The target was bis(5'-nucleosyl)-tetraphosphatase [asymmetrical] from Clostridiaceae.

Target sequence: MGIQFGQEREKSYGAVIINEKKEFLLIRHKNGGHWDFPKGHKEAGESSKETALREVLEETGLTVRLIEGFKEKSRYSPKPGVEKTVTFYLGFSMGEVQIQEEEILDFEYLTYDEAKARITFKESKSIIASAKQFIDTYLQSNED

Starting nanobody, numbered sequentially: EVQLVESGGGLVQAGGSLRLSCVASGIEDNILVWAWYRQPPGNERDWVATIVGNAKRSADSVKGRFTVSRDNAKNTLYLQMNSLEPEDTATYYCWDNNGPIWGQGTLVTVSS

Computed backbone of the complex, before any changes:
Amino acid sequence: MGIQFGQEREKSYGAVIINEKKEFLLIRHKNGGHWDFPKGHKEAGESSKETALREVLEETGLTVRLIEGFKEKSRYSPKPGVEKTVTFYLGFSMGEVQIQEEEILDFEYLTYDEAKARITFKESKSIIASAKQFIDTYLQSNED
Amino acid sequence: EVQLVESGGGLVQAGGSLRLSCVASGIEDNILVWAWYRQPPGNERDWVATIVGNAKRSADSVKGRFTVSRDNAKNTLYLQMNSLEPEDTATYYCWDNNGPIWGQGTLVTVSS
């Protein structure tokens, strides 16, 4: 059995962001109009975490502290011959959103159920479900 | 373990300039996200500016007047404050991504 060769691979890095009210941030990109998490491509010399944090800052203006221990990947094919992997971290935001209007149409903080319903792609619905489960466990551990 | 020490505050007349510094020590990993916050007398702590790598954002109230920058070799964060106004009077705090670590702050007083 052969493995398909020649498939182009694309990687992006982003974060699931929760505010102090435990609401999840979604943004709507101008390209495609999709509701998803902030994310983008790595620049030279960046780590994966630095890419995620930079893209969050650029797209949303938010300062985020990442929570250790959460790192989830989604994989999908945006077009034939391309496989895209997005690595998501999880973090808490502070401050007000200032979207980058050149690339971002809109934003909203939503409850888990609302955010999961709003998300365009099923792969990102799986990511938010993992994030919800993780943060619920994390908050219980830190209260003890 | 990580310690943040702010400096550069003081008394300045409206329209003046100050440059704040925040030096981090006791860190084992690179600081990915650095930010300035300020606490005006009798008020809550407000966000001022954040830097990640070369990307920068600042609050609308200081946009165009304040510039955040960093020197990774010195583990130092800077805030250049120009065209200071009495409303900028506050204790300024450094913040980084390694934990809920606040420095002791540096007081900036802007007189009219």
């Amino acid at each position: 059995m052969g493995i398909q060769f020649g498939q182009e691979r694309e990687k992006s890095y982003g974060a699931v962001i929760i505010n102090e009210k435990k609401e999840f941030l979604l943004i709507r990109h101008k390209n495609g109009g999709h509701w998803d998490f902030p994310k983008g491509h790595k620049e030279a010399g960046e780590s994966s975490k630095e890419t995620a944090l930079r893209e969050v800052l650029e797209e949303t203006g938010l300062t985020v502290r990442l929570i250790e221990g959460f790192k989830e990947k989604s994989r999908y094919s945006p077009k034939p011959g391309v496989e895209k992997t997005v690595t998501f971290y999880l973090g808490f935001s502070m401050g007000e959103v200032q979207i980058q209007e050149e690339e971002i149409l809109d934003f909203e903080y939503l409850t888990y159920d609302e955010a999961k319903a709003r998300i365009t792609f099923k792969e990102s619905k799986s990511i938010i479900a993992s994030a919800k489960q993780f943060i619920d466990t994390y908050l219980q551990s830190n209260e003890d | 373990e990580v310690q943040l020490v702010e400096s550069g505050g003081g008394l300045v007349q409206a329209g003046g300039s100050l440059r704040l510094s925040c030096v981090a020590s006791g860190i084992e990993d690179n600081i990915l996200v650095w930010a300035w916050y300020r606490q005006p007398p009798g008020n809550e702590r407000d966000w001022v500016a954040t830097i990640v790598g070369n990307a920068k954002r600042s609050a609308d109230s200081v946009k165009g007047r304040f510039t955040v920058s960093r020197d990774n070799a010195k583990n130092t964060l800077y805030l250049q404050m120009n065209s200071l106004e009495p409303e900028d009077t506050a204790t300024y705090y450094c913040w980084d991504n390694n934990g809920p670590i606040w420095g002791q702050g540096t007081l900036v007083t802007v007189s009219s």

All structures and binding outcomes were computed predictions rather than measurements.

The first trial introduced A35V/T50D/G99R/P100E. Binder T50 had packed against target L57 and hydrogen-bonded to T63, which A35 grazed. Binder G99 had a backbone hydrogen bond to target R65, which P100 brushed. The variant's predicted binding was far weaker than that of the starting design, which remained the working design. The pose shifted, and although E100 formed a salt bridge with target R65, the hydrogen bonds from positions 50 and 99 disappeared. These losses may have outweighed the new charge pair, but no single edit could be blamed.

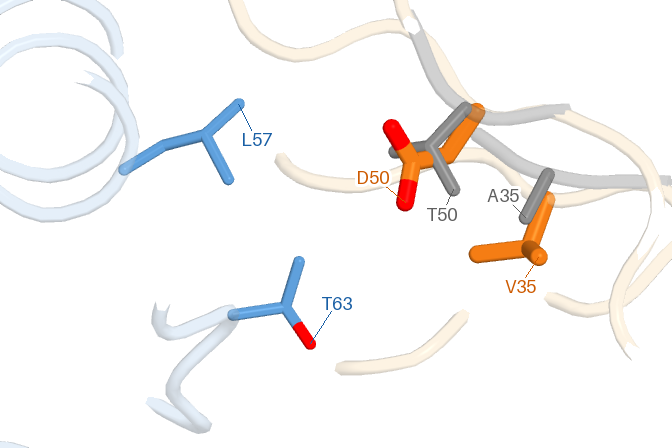
T50D and A35V near target L57 and T63, superposed on the new pose, with old side chains gray, new ones orange and target residues blue. Dashes in these pictures mark polar contacts in a single prediction; a bond that most other predictions lack is treated as absent in the text.

Trial 2 tested K56A in CDR2, where the lysine had only grazed target L57. With K56A, predicted binding held steady, and the edit was not kept. Alanine made similarly slight contact. Binder S58 and D60 lost their hydrogen bonds to target Q98, suggesting that those bonds contributed little.

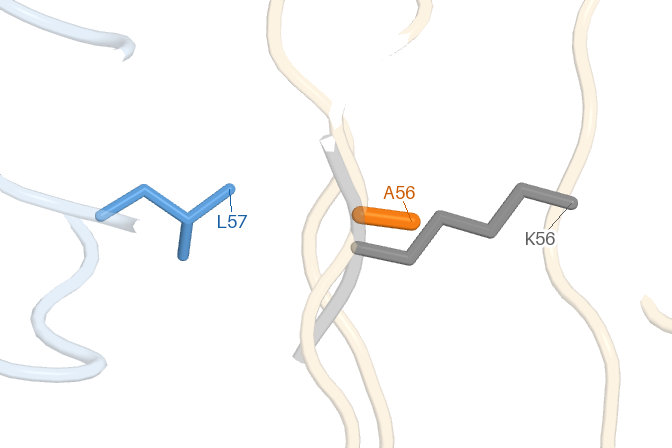
K56A beside target L57.

Trial 3 made V33T in CDR1, replacing a valine packed against target L53. The predicted verdict was no change, and valine stayed. Threonine lightly touched target L53, T63 and V64, and its similar size and branching probably made it an adequate substitute.

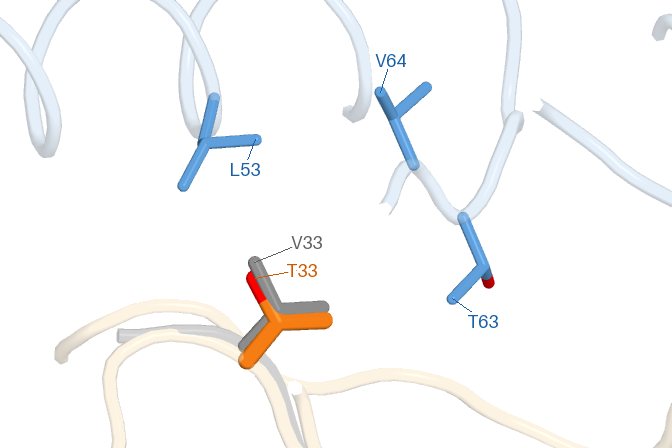
V33T with target L53, T63 and V64.

Trial 4 combined V33D/T50S/S58K/I101V. Binder V33 had contacted target L53, T50 had engaged L57 and T63, and the S58 backbone had bonded to target Q98; I101 had no steady contact. This binder was predicted to underperform the working design by a wide margin. It could not be placed confidently on the target. A carboxylate beside target L53 was one plausible cause, though it was not tested alone.

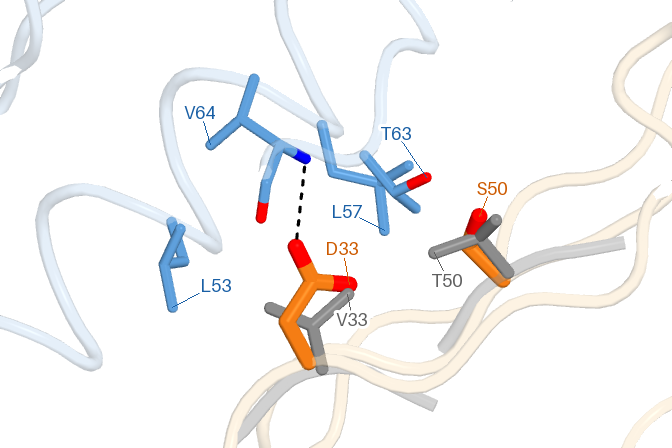
V33D and T50S with target L53, L57, T63 and V64.

Trial 5 applied L32P to a CDR1 leucine resting on K49 and L53 of the target helix. The variant was predicted to be a much worse binder than the working design. Proline retained target L53 but lost K49, and the bond from binder S58 to target Q98 also lapsed. The shorter side chain and constrained backbone probably fitted the helix less well.

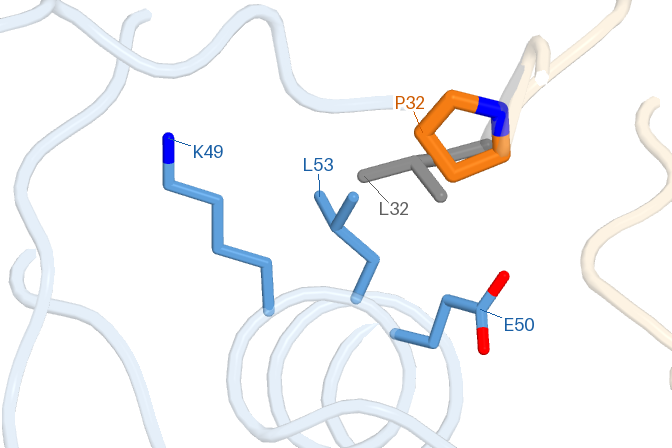
L32P with target K49, E50 and L53.

Trial 6 tested N97L in CDR3, where the asparagine had brushed target R65. The binder bearing N97L was expected to adhere far less well than the working design. No reliable pose emerged. The slight original contact did not explain so large an effect, although the loop may have needed a polar side chain here.

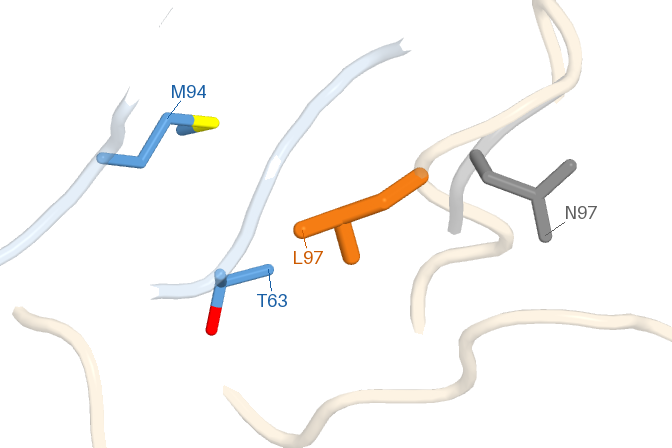
N97L near target T63 and M94.

Trial 7 introduced N30P/N54S/N97Q/N98Q. Of these binder asparagines, only N97 had reached the target, grazing R65. The variant's predicted binding was stronger, and it became the working design. Binder S54 lightly touched target E43 and Q97 brushed L53 and R65, while binder P30 and Q98 had no steady contact. These slight contacts did not explain the gain, which could be credited only to the whole set.

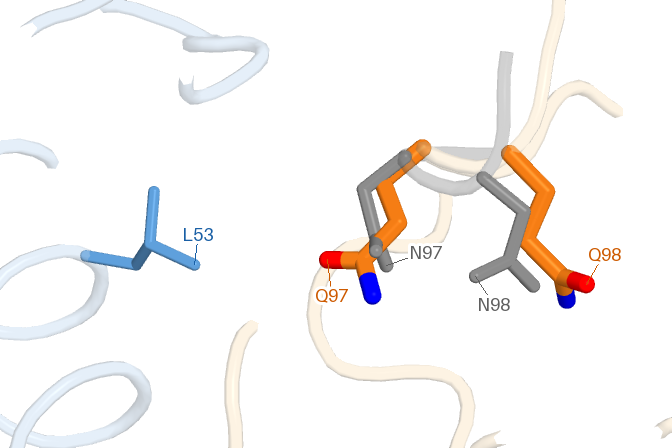
N97Q and N98Q near target L53.

Trial 8 made S54D, replacing the new serine that grazed target E43. With S54D, predicted binding weakened. Aspartate held no steady contact, probably because its negative charge was unwelcome near the glutamate.

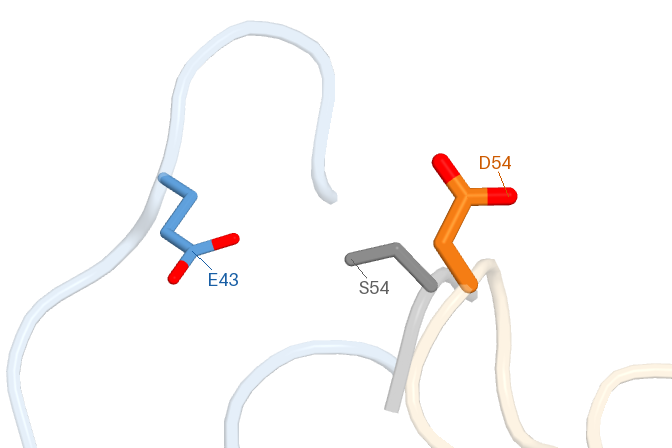
S54D near target E43.

Trial 9 combined V33T/T50I/V52T/A55K. Binder V33 had rested on target L53, T50 on L57 and T63, V52 on L53, R54 and L57, and A55 on R54 and E58. The predicted verdict was severe impairment, with no dependable pose. Because V33T alone had been tolerated earlier, the CDR2 edits were likelier causes. They removed the hydroxyl that had bonded to target T63, put a polar group against its leucines and brought a long, positive side chain near its R54.

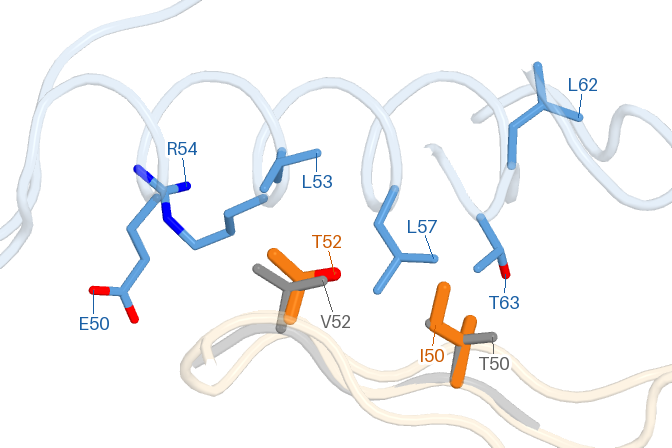
V52T and T50I, overlaid on the earlier pose, with target E50, L53, R54, L57, L62 and T63.

Trial 10 applied A55L to the alanine lying against target R54 and E58. This binder was predicted to fall far short of the working design. Leucine contacted target L57 and E58 but not R54, while binder W47 and R57 lost their packing on target Q98 and G61, respectively. The extra bulk probably disturbed the close fit of CDR2 against the helix.

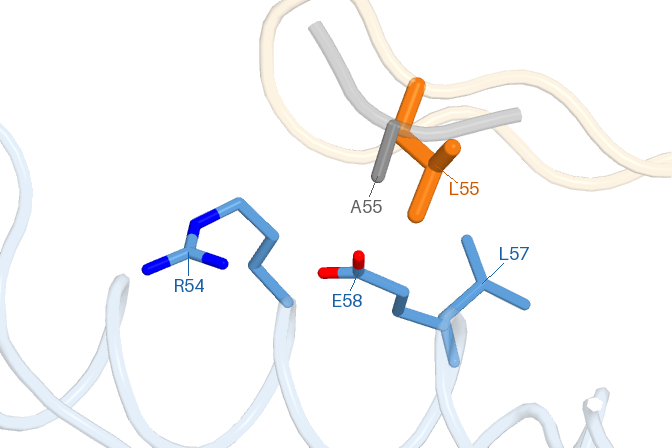
A55L with target R54, L57 and E58.

Trial 11 tested G53S, at a CDR2 glycine that had only skimmed target E50. The variant was predicted to be a better binder, and it replaced the working design. Serine hydrogen-bonded to target E46 and packed against R54, and binder L32 gained contact with target E50. A small hydroxyl side chain apparently suited this spot, donating a bond to a carboxylate without crowding the helix.

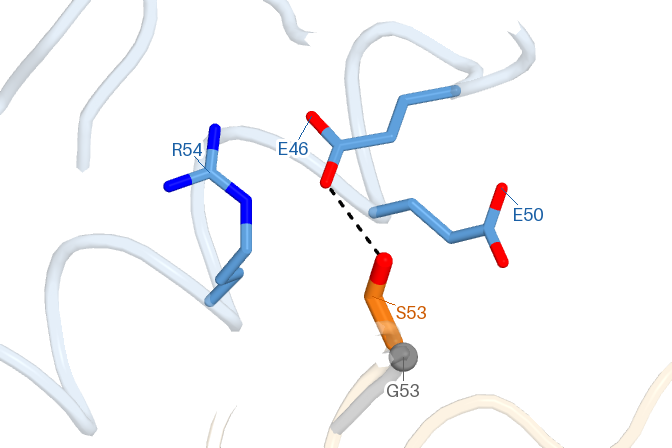
G53S with target E46, E50 and R54.

Trial 12 made V33F, again replacing the valine on target L53. The binder bearing V33F was expected to hold the target far less well than the working design. Phenylalanine packed on target T63 and M94 instead, while binder L32, R57 and W95 lost interactions with target E50, Q98 and T63, respectively. Given the tolerance for threonine, the ring was probably too large.

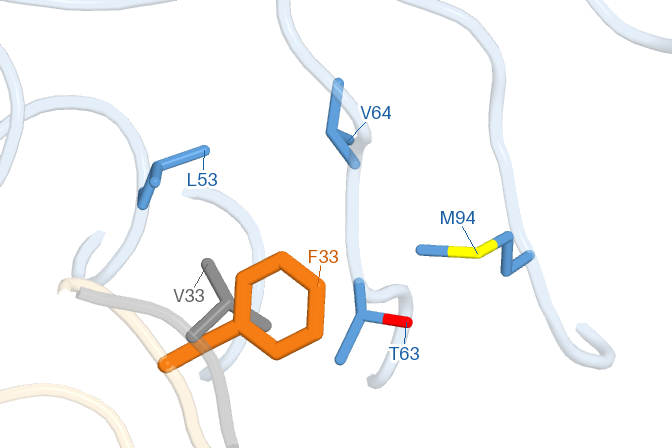
V33F with target L53, T63, V64 and M94.

Trial 13 introduced P100K in CDR3, where the proline by then had no steady target contact. Predicted binding was stronger than that of the working design, and the edit was carried forward. Lysine packed against target R65 despite their like charges, and binder Q97 gained hydrogen bonds to target T63 and the V64 backbone. Binder V33 moved from target L53 to T63, while binder Y37 and W47 lost their packing on target M94 and Q98. Charge did not explain the gain; removing proline may have let CDR3 settle along the target strand.

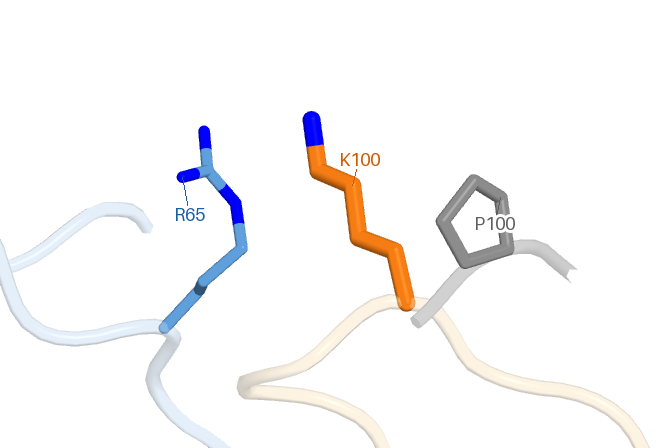
P100K beside target R65, superposed on the new pose.

Trial 14 combined L32D/V52A/S54G/A55V. Binder L32 had packed on target K49, E50 and L53, V52 on L53, R54 and L57, and A55 on R54 and E58; S54 by now hydrogen-bonded to E43. With these edits, predicted binding weakened sharply, and the pose was uncertain. Reduced hydrophobic contact with the helix was a likely cause, although the individual effects could not be separated.

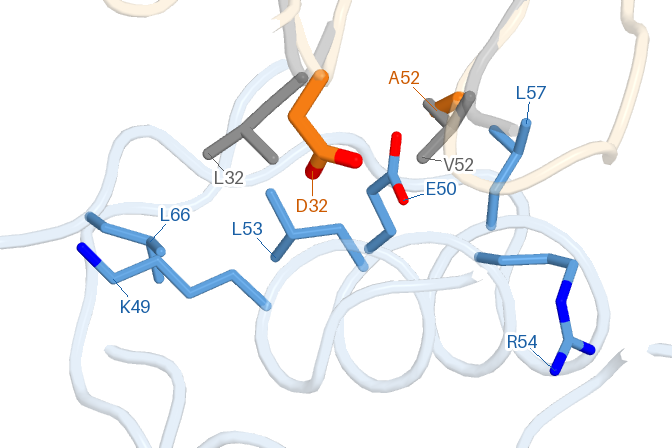
L32D and V52A, overlaid on the earlier pose, with target K49, E50, L53, R54, L57 and L66.

Trial 15 applied S54M to the serine bonded to target E43. The predicted verdict was impairment. Methionine lost that bond and merely brushed target R54. Together with S54D, this suggested that the position suited a small, neutral hydrogen-bond donor.

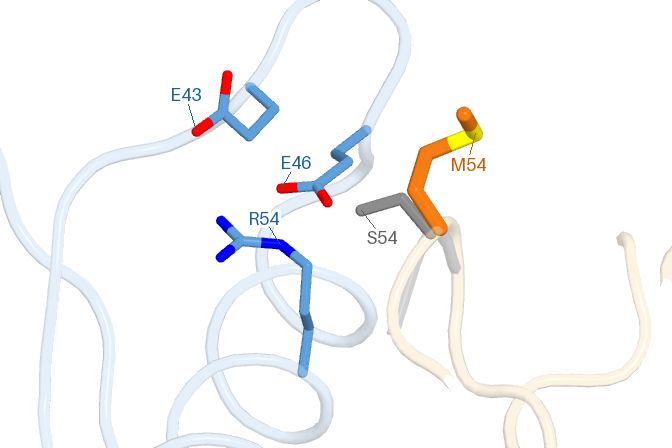
S54M with target E43, E46 and R54.

Trial 16 tested V52Q, replacing the valine seated on target L53, R54 and L57. This binder was predicted to underperform the working design greatly. Glutamine packed on target L53, L57 and T63 and hydrogen-bonded to the backbone of L53, L62 and V64. However, binder S53 and S54 lost their bonds to target E46 and E43, with S53 turning to E50 and L53. Burying a longer, polar side chain probably cost more than its new bonds returned.

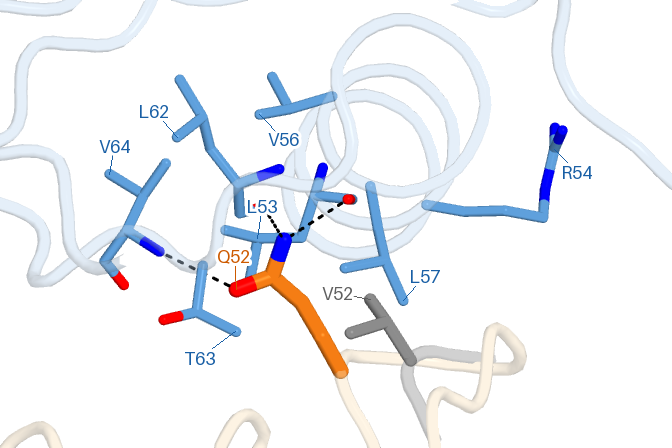
V52Q with target L53, R54, L57, L62, T63 and V64.

Trial 17 made R57P. The binder arginine had packed on target L57 and hydrogen-bonded to target Q98 and the backbone of L57 and E58. The variant was predicted to be a worse binder than the working design. Proline kept the packing but none of those bonds, and the contacts of binder Q97 and Q98 rearranged along the strand. Losing the arginine's donors near the end of the target helix was the likely reason.

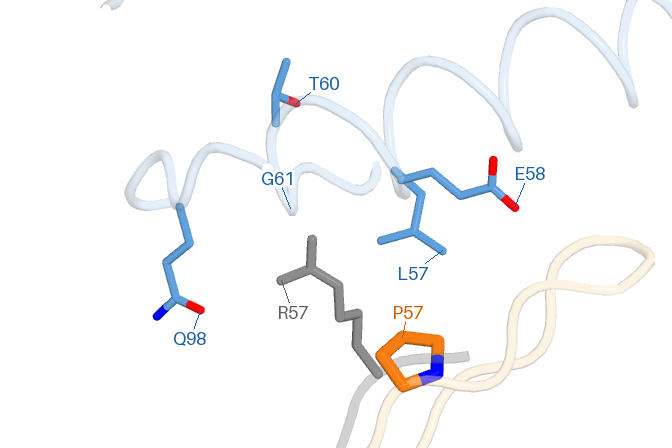
R57P with target L57, E58, T60, G61 and Q98.

The best design was therefore that of trial 13, carrying N30P/G53S/N54S/N97Q/N98Q/P100K. Its interface was modelled with confidence, and its predicted binding was far stronger than at the start.

Final sequence: EVQLVESGGGLVQAGGSLRLSCVASGIEDPILVWAWYRQPPGNERDWVATIVSSAKRSADSVKGRFTVSRDNAKNTLYLQMNSLEPEDTATYYCWDQQGKIWGQGTLVTVSS

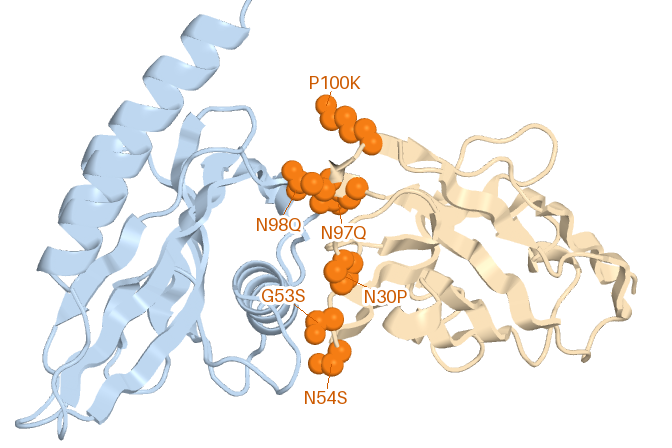
The final complex, with the target pale blue, the binder pale orange and side chains that differ from the start as orange spheres.

Overall, the predictions favored close, nonpolar packing on the target helix around L53, R54 and L57, supplied by binder L32, V52 and a small A55. Binder position 33 suited a compact valine or threonine. Around this patch, they favored serines at binder 53 and 54 to bond with target E46 and E43, and arginine at binder 57 to reach the backbone of target L57 and E58. Along the target strand from T63 to L66, the preferred CDR3 had hydrogen-bonding glutamines at 97 and 98, although neither was tested alone, and lysine rather than proline at 100.

The predictions disfavored bulk at binder 33 and 55, proline at 32 and 57, glutamine at 52, aspartate or methionine at 54, and leucine at 97. An added salt bridge or extra hydrogen bonds did not improve predicted binding in variants that gave up established contacts.